# Tuning a nanobody against a DUF4186 protein

The target was a DUF4186 domain-containing protein from Methanococcus maripaludis, and the binder was a 120-residue nanobody. All structures and binding outcomes here were computed, not measured.

Target sequence: MDISDYKKYKEIYKKLMKSEFRAKFQLNNQDKEYIKNKGINKIQNHAFEFLNTRIKPGFIKNDGKQTPMKGHPVFIAQHATATCCRGCIQKWHKFPKNKELTDEEVEYLVGLVMFWINIQMMD

Starting binder: QLQLVESGGGLVQAGGSLRLSCTASGFALTMGWFRQGPGKEREFVASISVNFGKTYYADSVKGRFTISRDNAKNTLYLQMNSLKSEDTAVYYCAASHSPGLISLSQVDYWGKGTRVTVSS

Computed backbone of the complex, before any changes:
Amino acid sequence: MDISDYKKYKEIYKKLMKSEFRAKFQLNNQDKEYIKNKGINKIQNHAFEFLNTRIKPGFIKNDGKQTPMKGHPVFIAQHATATCCRGCIQKWHKFPKNKELTDEEVEYLVGLVMFWINIQMMD
Amino acid sequence: QLQLVESGGGLVQAGGSLRLSCTASGFALTMGWFRQGPGKEREFVASISVNFGKTYYADSVKGRFTISRDNAKNTLYLQMNSLKSEDTAVYYCAASHSPGLISLSQVDYWGKGTRVTVSS
Repeated sequence: MDISDYKKYKEIYKKLMKSEFRAKFQLNNQDKEYIKNKGINKIQNHAFEFLNTRIKPGFIKNDGKQTPMKGHPVFIAQHATATCCRGCIQKWHKFPKNKELTDEEVEYLVGLVMFWINIQMMD
Repeated sequence: QLQLVESGGGLVQAGGSLRLSCTASGFALTMGWFRQGPGKEREFVASISVNFGKTYYADSVKGRFTISRDNAKNTLYLQMNSLKSEDTAVYYCAASHSPGLISLSQVDYWGKGTRVTVSS
């Protein structure tokens, strides 16, 4: 039986919340207001562009530093979901570093980022 | 939570055309159309990935139907040309949090459906 990625997101979210480092990231009221003003579809477009351009390449100079710690709410979501660098992605999501991510892998990471954002918006 | 609202269904003569629309209120990775004809199981028609724009079609509609999406309006379209009586069905908009959408098990959200009747 093919299983929706939504169930996969719930499982990995539980694991991420056991990490003290990952669990500390939260959207503040300014972040939530930004998301409401832009609309969730534009935030998804931002997440896709960041992951597709900054994370997808097979070789990344200074891997581990390509996602800012603050600024855009998507950056916060990337740190919370371990989608912020190729090392983190390999450790948590099992997509090997040193090879370009596939379009399906990029889509999965975008979905996970948006899943986390949705949870934050419901708080 | 994502809501899907379909429109554009109706009665059309064989050989004719219709365009279906579906507006979404939320995020999805893939959107698509399924249909259920009289006395039949719901079946895949077409889907499009939101981010990359990749399209997939059931063999029975290739060359006749075109799926597209307007990102600004978060609206999914199905242009149905060269309609046949076999295309008579309720057409359901579908959305998924999965990167692919070609089977019922991948669907996370359904619309209420819009009826298409193709007369001979």

Numbering runs sequentially along each chain, without an antibody scheme. A script chose edits to the binder, building each mutant from the incumbent, the best design so far.

The starting design lay across a mostly helical surface. Binder F27 rested on target Q44, M114 and N118, and binder L29 on target G111. Binder N51 and F52 both met target F48 and E107, while binder P99 also touched that glutamate. Binder H97, S98, S105, Q106 and D108 engaged the target's N-terminal stretch, from D2 to Y9.

## 1. Positions 51 and 52

Carrying N to L at position 51 and F to Y at position 52, the binder was predicted to bind better than the starting design. Leucine gave up hydrogen bonds to target Q44 and E107 but packed against Q44, F48, E107 and V110. Tyrosine kept an aromatic ring on target F48 and added a hydrogen bond to target N52, while binder S49 gained one to target E107. The pair plausibly suited a greasy patch with a polar rim, and both edits were kept.

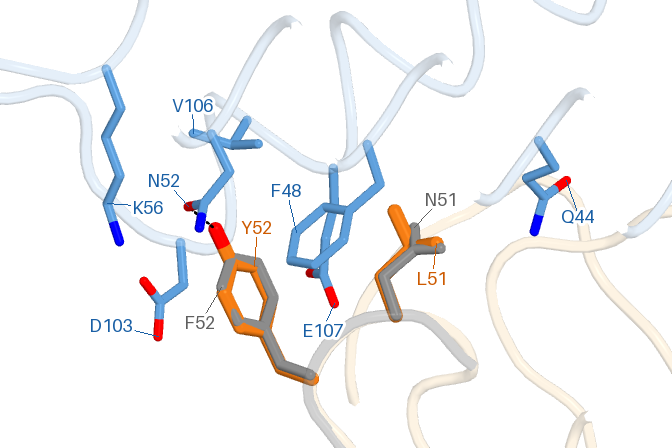
The edits at 51 and 52, with old side chains gray, new ones orange, and target residues including F48, N52 and E107 blue. These views use one predicted model apiece and draw its polar contacts as dashes; a bond that most other predictions lack is treated as absent in the text.

## 2. Positions 99 and 103

Adding P to N at position 99 and S to I at position 103 was expected to weaken binding. Where proline had simply leaned on target E107, asparagine hydrogen-bonded to it and to the backbone of target E104. Binder position 103 made no lasting contact either way. The contacts did not explain the decline, and the incumbent stayed.

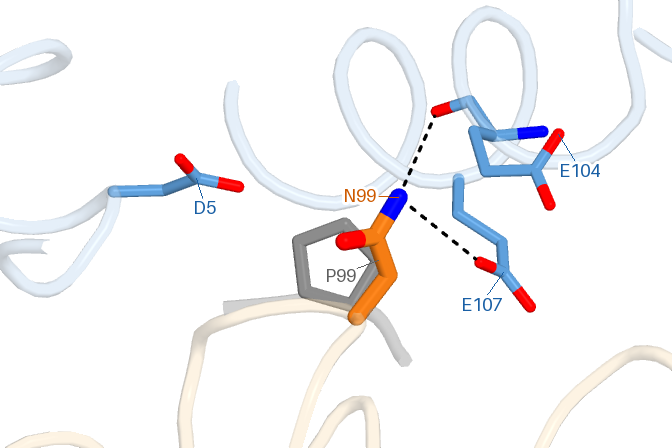
P to N at position 99, beside target D5, E104 and E107.

## 3. Positions 29 and 52

L to I at position 29 and Y to I at position 52 made predicted binding inferior to the incumbent's. Binder I29 reached target E107 as well as G111, but binder I52 lost tyrosine's hydrogen bond to target N52 and its contact with V106. The smaller side chain at 52 may have left that patch poorly covered. Neither edit was kept.

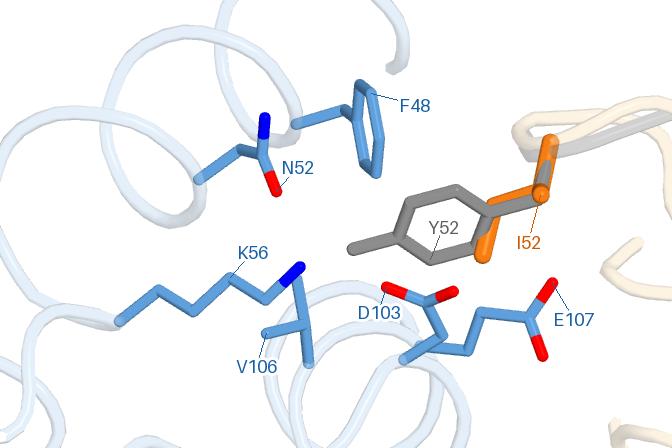
Y to I at position 52, near target F48, N52 and V106.

## 4. Positions 51, 52, 97 and 98

The mutant with L to V at position 51, Y to L at 52, H to F at 97 and S to L at 98 was computed to bind far worse than the incumbent. It could not be placed reliably on the target, so its contacts were unknown. Shrinking the side chains on target F48 while altering those near D5 and Y6 may have loosened both areas, and the mutant was dropped.

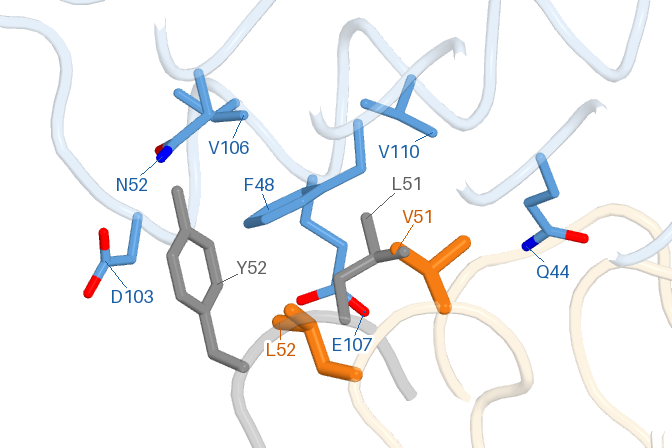
L to V at 51 and Y to L at 52, with target F48, E107 and V110.

## 5. Positions 100 and 103

With G to Y at position 100 and S to R at position 103, the binder was predicted to bind worse. Neither original residue had held the target steadily, nor did the tyrosine, but arginine formed a salt bridge with target D2. Losing glycine's flexibility might have outweighed that gain, though the contacts showed no cause. The incumbent remained.

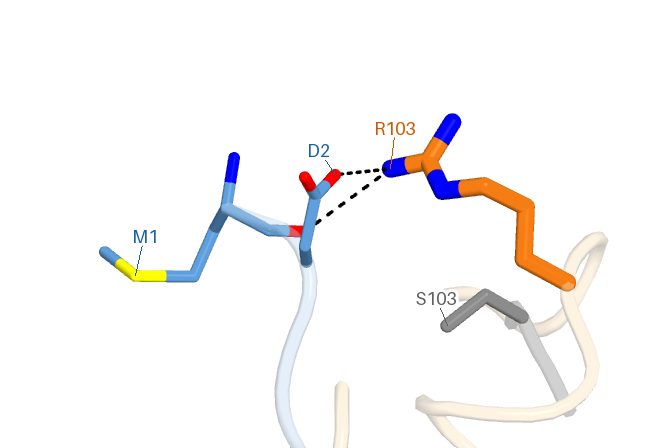
S to R at position 103, beside target M1 and D2.

## 6. Positions 27, 28, 52 and 108

Introducing F to M at position 27, A to F at 28, Y to E at 52 and D to S at 108 was expected to make binding far weaker. No dependable complex emerged, and the edits were discarded. One suspect was the glutamate, which put negative charge where tyrosine had lain against the target's acidic D103 and E107.

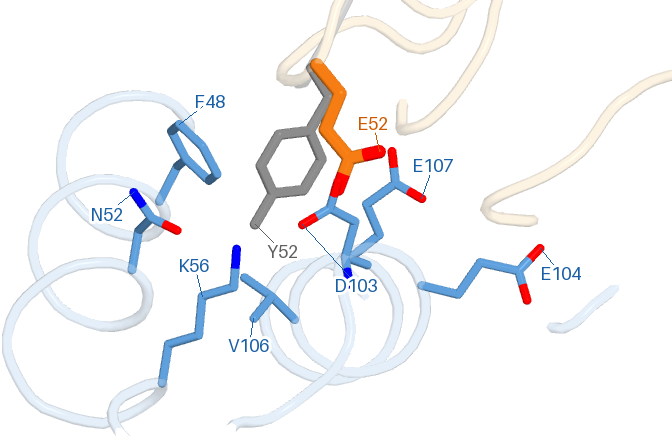
Y to E at position 52, overlaid on the earlier pose near target F48, D103 and E107.

## 7. Positions 51, 52, 99 and 106

L to V at position 51, Y to L at 52, P to G at 99 and Q to D at 106 left modelled binding far inferior. This mutant also lacked a trustworthy placement and was set aside. It shared V51 and L52 with mutant 4, casting suspicion on that pair without isolating it.

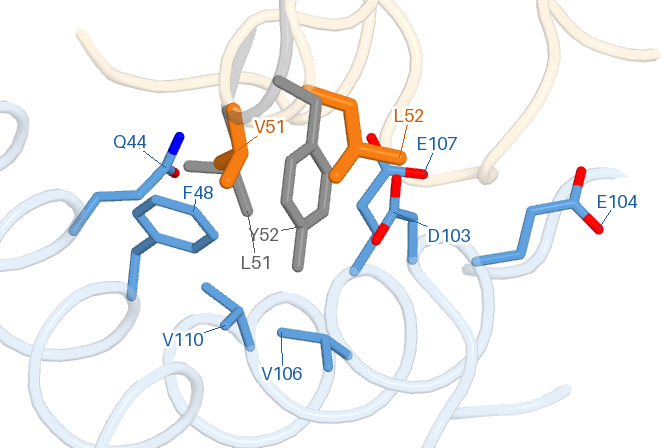
L to V at 51 and Y to L at 52, overlaid on the earlier pose by target F48 and V110.

## 8. Positions 26, 29, 51 and 52

Set against the incumbent, the mutant with G to S at position 26, L to W at both 29 and 51, and Y to K at 52 had far poorer predicted binding. Its position on the target was uncertain. Tryptophans may have been too bulky where leucines had fitted against target G111 and V110. None of the edits survived.

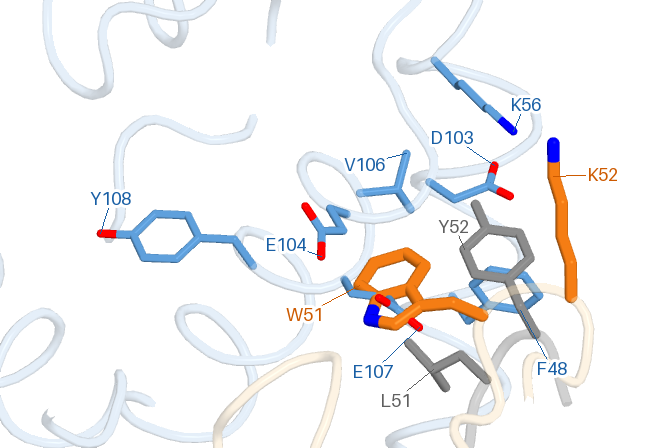
L to W at 51 and Y to K at 52, overlaid on the earlier pose by target F48 and E107.

## 9. Positions 29 and 98

Carrying L to S at position 29 and S to L at position 98, the binder was predicted to bind far worse, with no convincing docked arrangement. In the incumbent, which stayed, L29 covered target G111 and binder S98 hydrogen-bonded to the backbone of target D5. Exchanging greasy and polar side chains probably suited those roles badly.

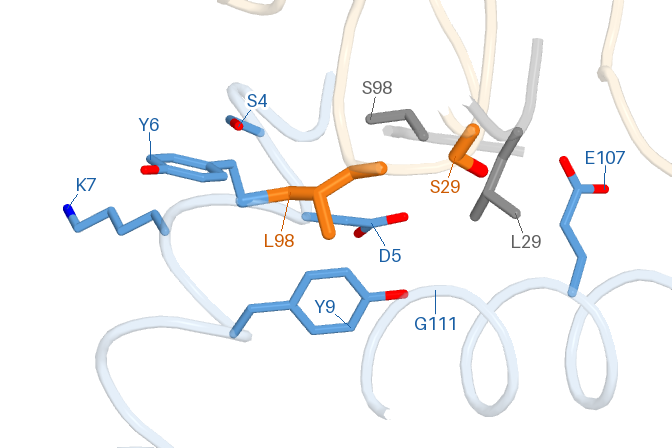
L to S at 29 and S to L at 98, with target D5, Y9 and G111.

## 10. Positions 29 and 99

Adding L to I at position 29 and P to T at position 99 was expected to tighten binding. Isoleucine kept target G111 and added E107, while threonine extended proline's contact with target E107 to include E104. This broader packing apparently outweighed the loss of binder F27's contact with target Q44 and binder H97's backbone hydrogen bond to target Y9. Both edits entered the incumbent.

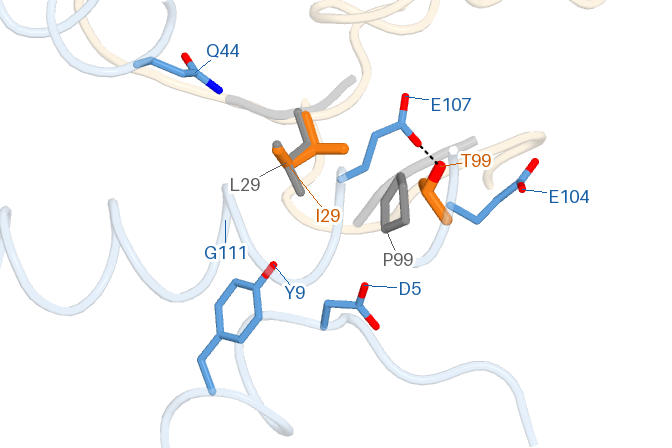
L to I at 29 and P to T at 99, with target E104, E107 and G111.

## 11. Positions 29, 51, 52 and 106

I to L at position 29, L to V at 51, Y to L at 52 and Q to D at 106 made the binder far inferior in predicted binding. Once again, a mutant containing V51 and L52 could not be positioned with confidence and was rejected. It had given up a tyrosine that by now hydrogen-bonded to both target N52 and K56.

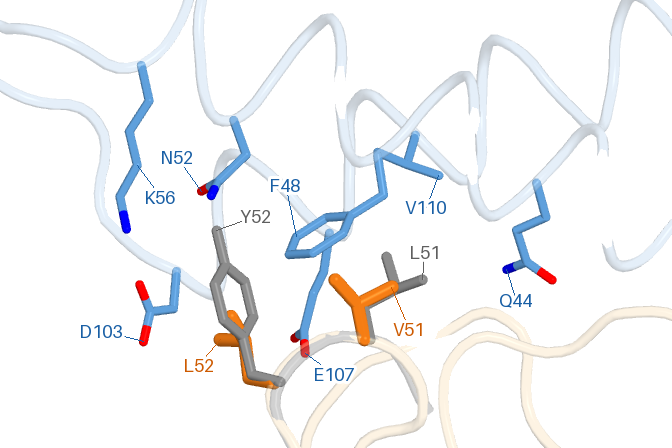
L to V at 51 and Y to L at 52, overlaid on the earlier pose by target F48, N52 and K56.

## 12. Positions 27 and 97

The mutant with F to L at position 27 and H to N at position 97 was computed to bind less well than the incumbent. Leucine kept target M114 and traded N118 for I40, N41 and Q44. Asparagine only grazed target Y6, where histidine had packed, so losing the ring at 97 was a plausible cost. Both edits were dropped.

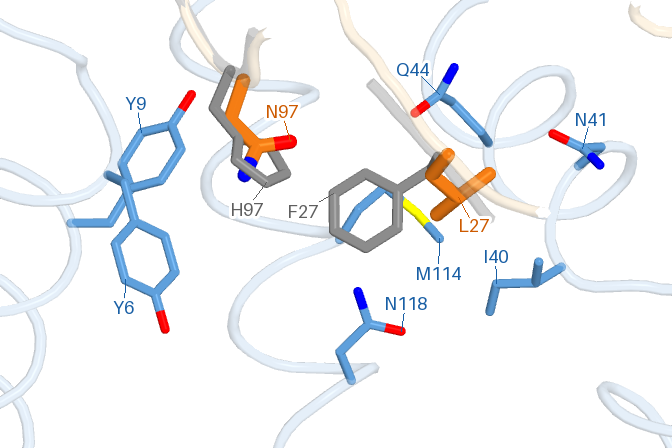
F to L at 27 and H to N at 97, with target Y6, I40 and M114.

## 13. Positions 106 and 108

With Q to D at position 106 and D to I at position 108, the binder was predicted to bind far worse. Aspartate lost glutamine's contact with target D2, perhaps through charge repulsion, and isoleucine could not keep the hydrogen bond to target S4. Binder S105 also lost its bond to the target's D2 backbone, suggesting a loosened hold on the N-terminus. The incumbent stood.

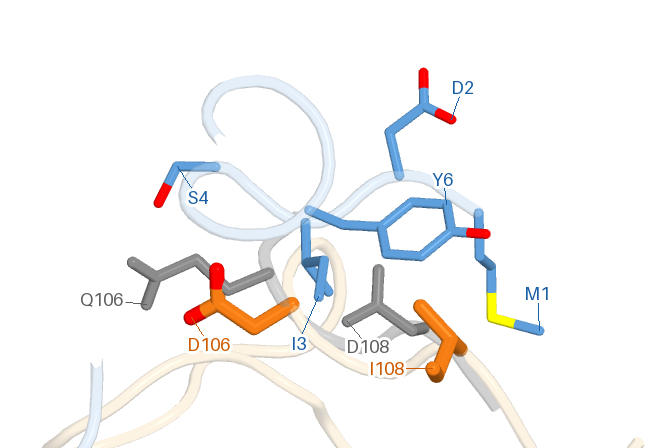
Q to D at 106 and D to I at 108, with target D2, I3 and S4.

## 14. Positions 29 and 97

Introducing I to S at position 29 and H to M at position 97 was expected to weaken binding greatly. Methionine reached target Y9 as well as Y6, but serine lost target E107 and scarcely brushed G111. Binder Y52 also lost its hydrogen bonds. As in mutant 9, serine may have been too small and polar for position 29, and the edits were discarded.

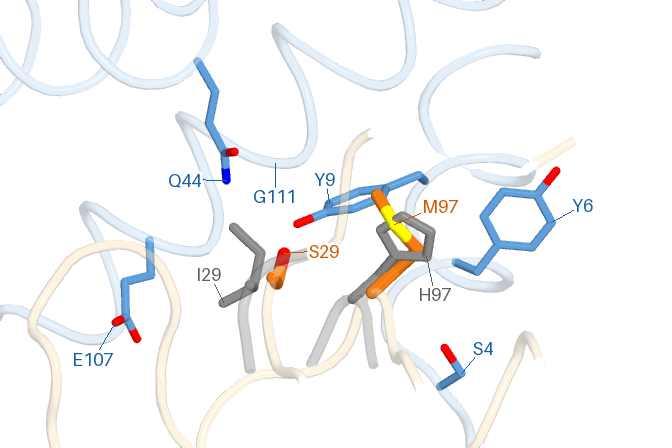
I to S at 29 and H to M at 97, with target Y6, Y9 and G111.

## 15. Positions 27, 97, 101 and 106

F to I at position 27, H to Y at 97, L to K at 101 and Q to K at 106 made predicted binding superior to the incumbent's. Isoleucine left target N118 to nestle against I40, N41, Q44 and M114. Tyrosine packed on target Y9 as well as Y6, a natural match among aromatic rings. Binder K106 gained a salt bridge to target D2 and touched I3, whereas binder position 101 still had no stable partner. All four edits were carried forward, their separate contributions unknown.

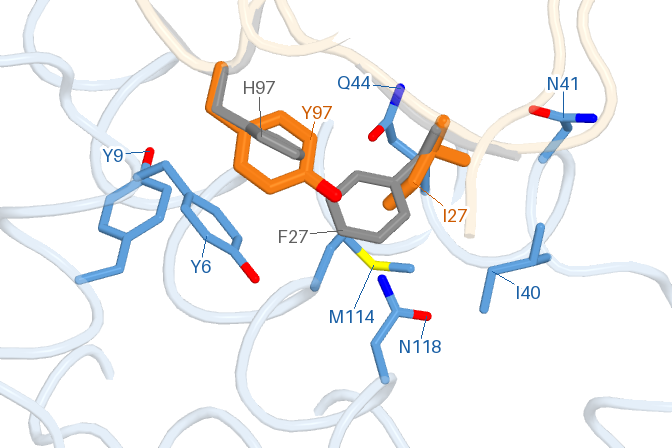
F to I at 27 and H to Y at 97, with target Y6, Y9, I40 and M114.

## 16. Positions 27 and 99

Compared with the incumbent, the mutant with I to Q at position 27 and T to K at position 99 had far weaker computed binding. It yielded no reliable structure of the complex and was dropped. Glutamine may have been too polar for target I40 and M114, or lysine too long to fit against target E104 and E107 despite its complementary charge.

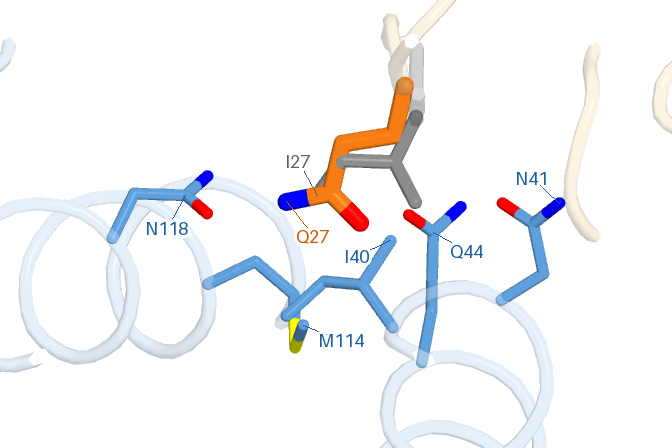
I to Q at position 27, near target I40, Q44 and M114.

## 17. Positions 52 and 97

Carrying Y to V at position 52 and Y to F at position 97, the binder was predicted to bind worse. Phenylalanine retained target Y6 and Y9 and added D5. Valine lost the hydrogen bonds to target N52 and K56 and the contact with V106, making it the likelier cause. Neither edit was kept.

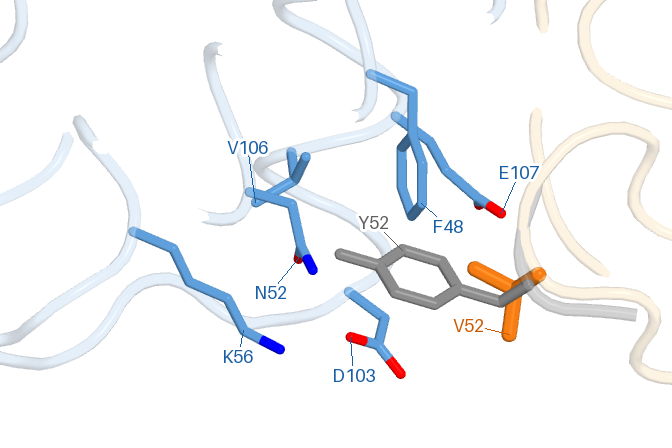
Y to V at position 52, near target F48, N52, K56 and V106.

## 18. Positions 26 and 98

Adding G to Y at position 26 and S to H at position 98 was expected to make binding far weaker. The binding geometry was unresolved, and the incumbent stayed. Glycine had skimmed target I40 and N41, and serine had bonded to the target's D5 backbone, so large rings may have crowded either spot.

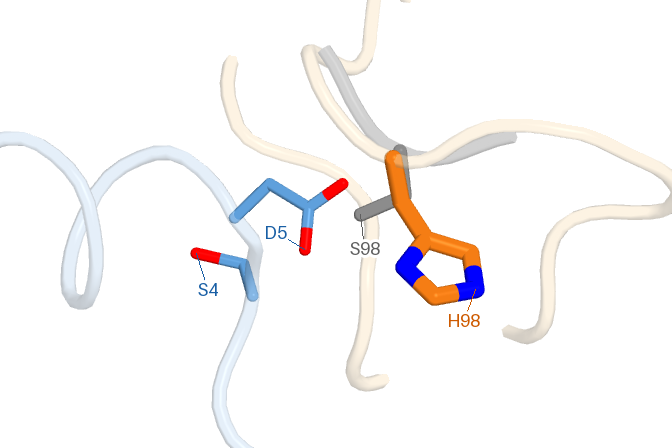
S to H at position 98, beside target S4 and D5.

## The final design

Mutant 15 was the best overall, with far better predicted binding than the start. It combined L51 and Y52 from mutant 1, I29 and T99 from mutant 10, and its own I27, Y97, K101 and K106.

Final binder: QLQLVESGGGLVQAGGSLRLSCTASGIAITMGWFRQGPGKEREFVASISVLYGKTYYADSVKGRFTISRDNAKNTLYLQMNSLKSEDTAVYYCAASYSTGKISLSKVDYWGKGTRVTVSS

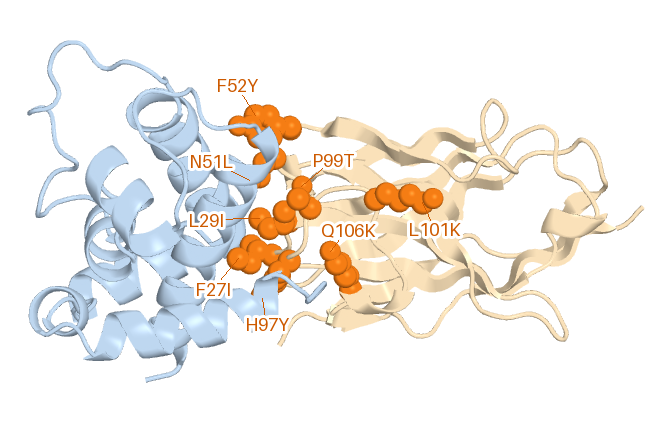
The final complex, with the target pale blue, the binder pale orange, and side chains changed from the start as orange spheres.

## What this target wants

Because edits always came in groups, preferences at single positions are inferences. On the target's helical face, the predictions favor medium-sized hydrophobic side chains: binder I27 against target I40 and M114, binder I29 over target G111, and binder L51 against target F48 and V110. Beside them, they favor tyrosine at 52, which combines ring packing with hydrogen bonds, and a compact threonine at 99 against target E104 and E107.

Along the target's N-terminal stretch, they favor tyrosine at binder position 97 for target Y6 and Y9, a small hydrogen-bonding serine at 98, lysine at 106 facing target D2, and aspartate at 108 for target S4.

The predictions argue against replacing the ring at 52 with an aliphatic or charged side chain, putting polar residues at 27 or 29, adding bulk at 98, or placing an acid at 106. They also caution against chasing polar contacts alone, since mutants gained hydrogen bonds or a salt bridge and still lost predicted affinity.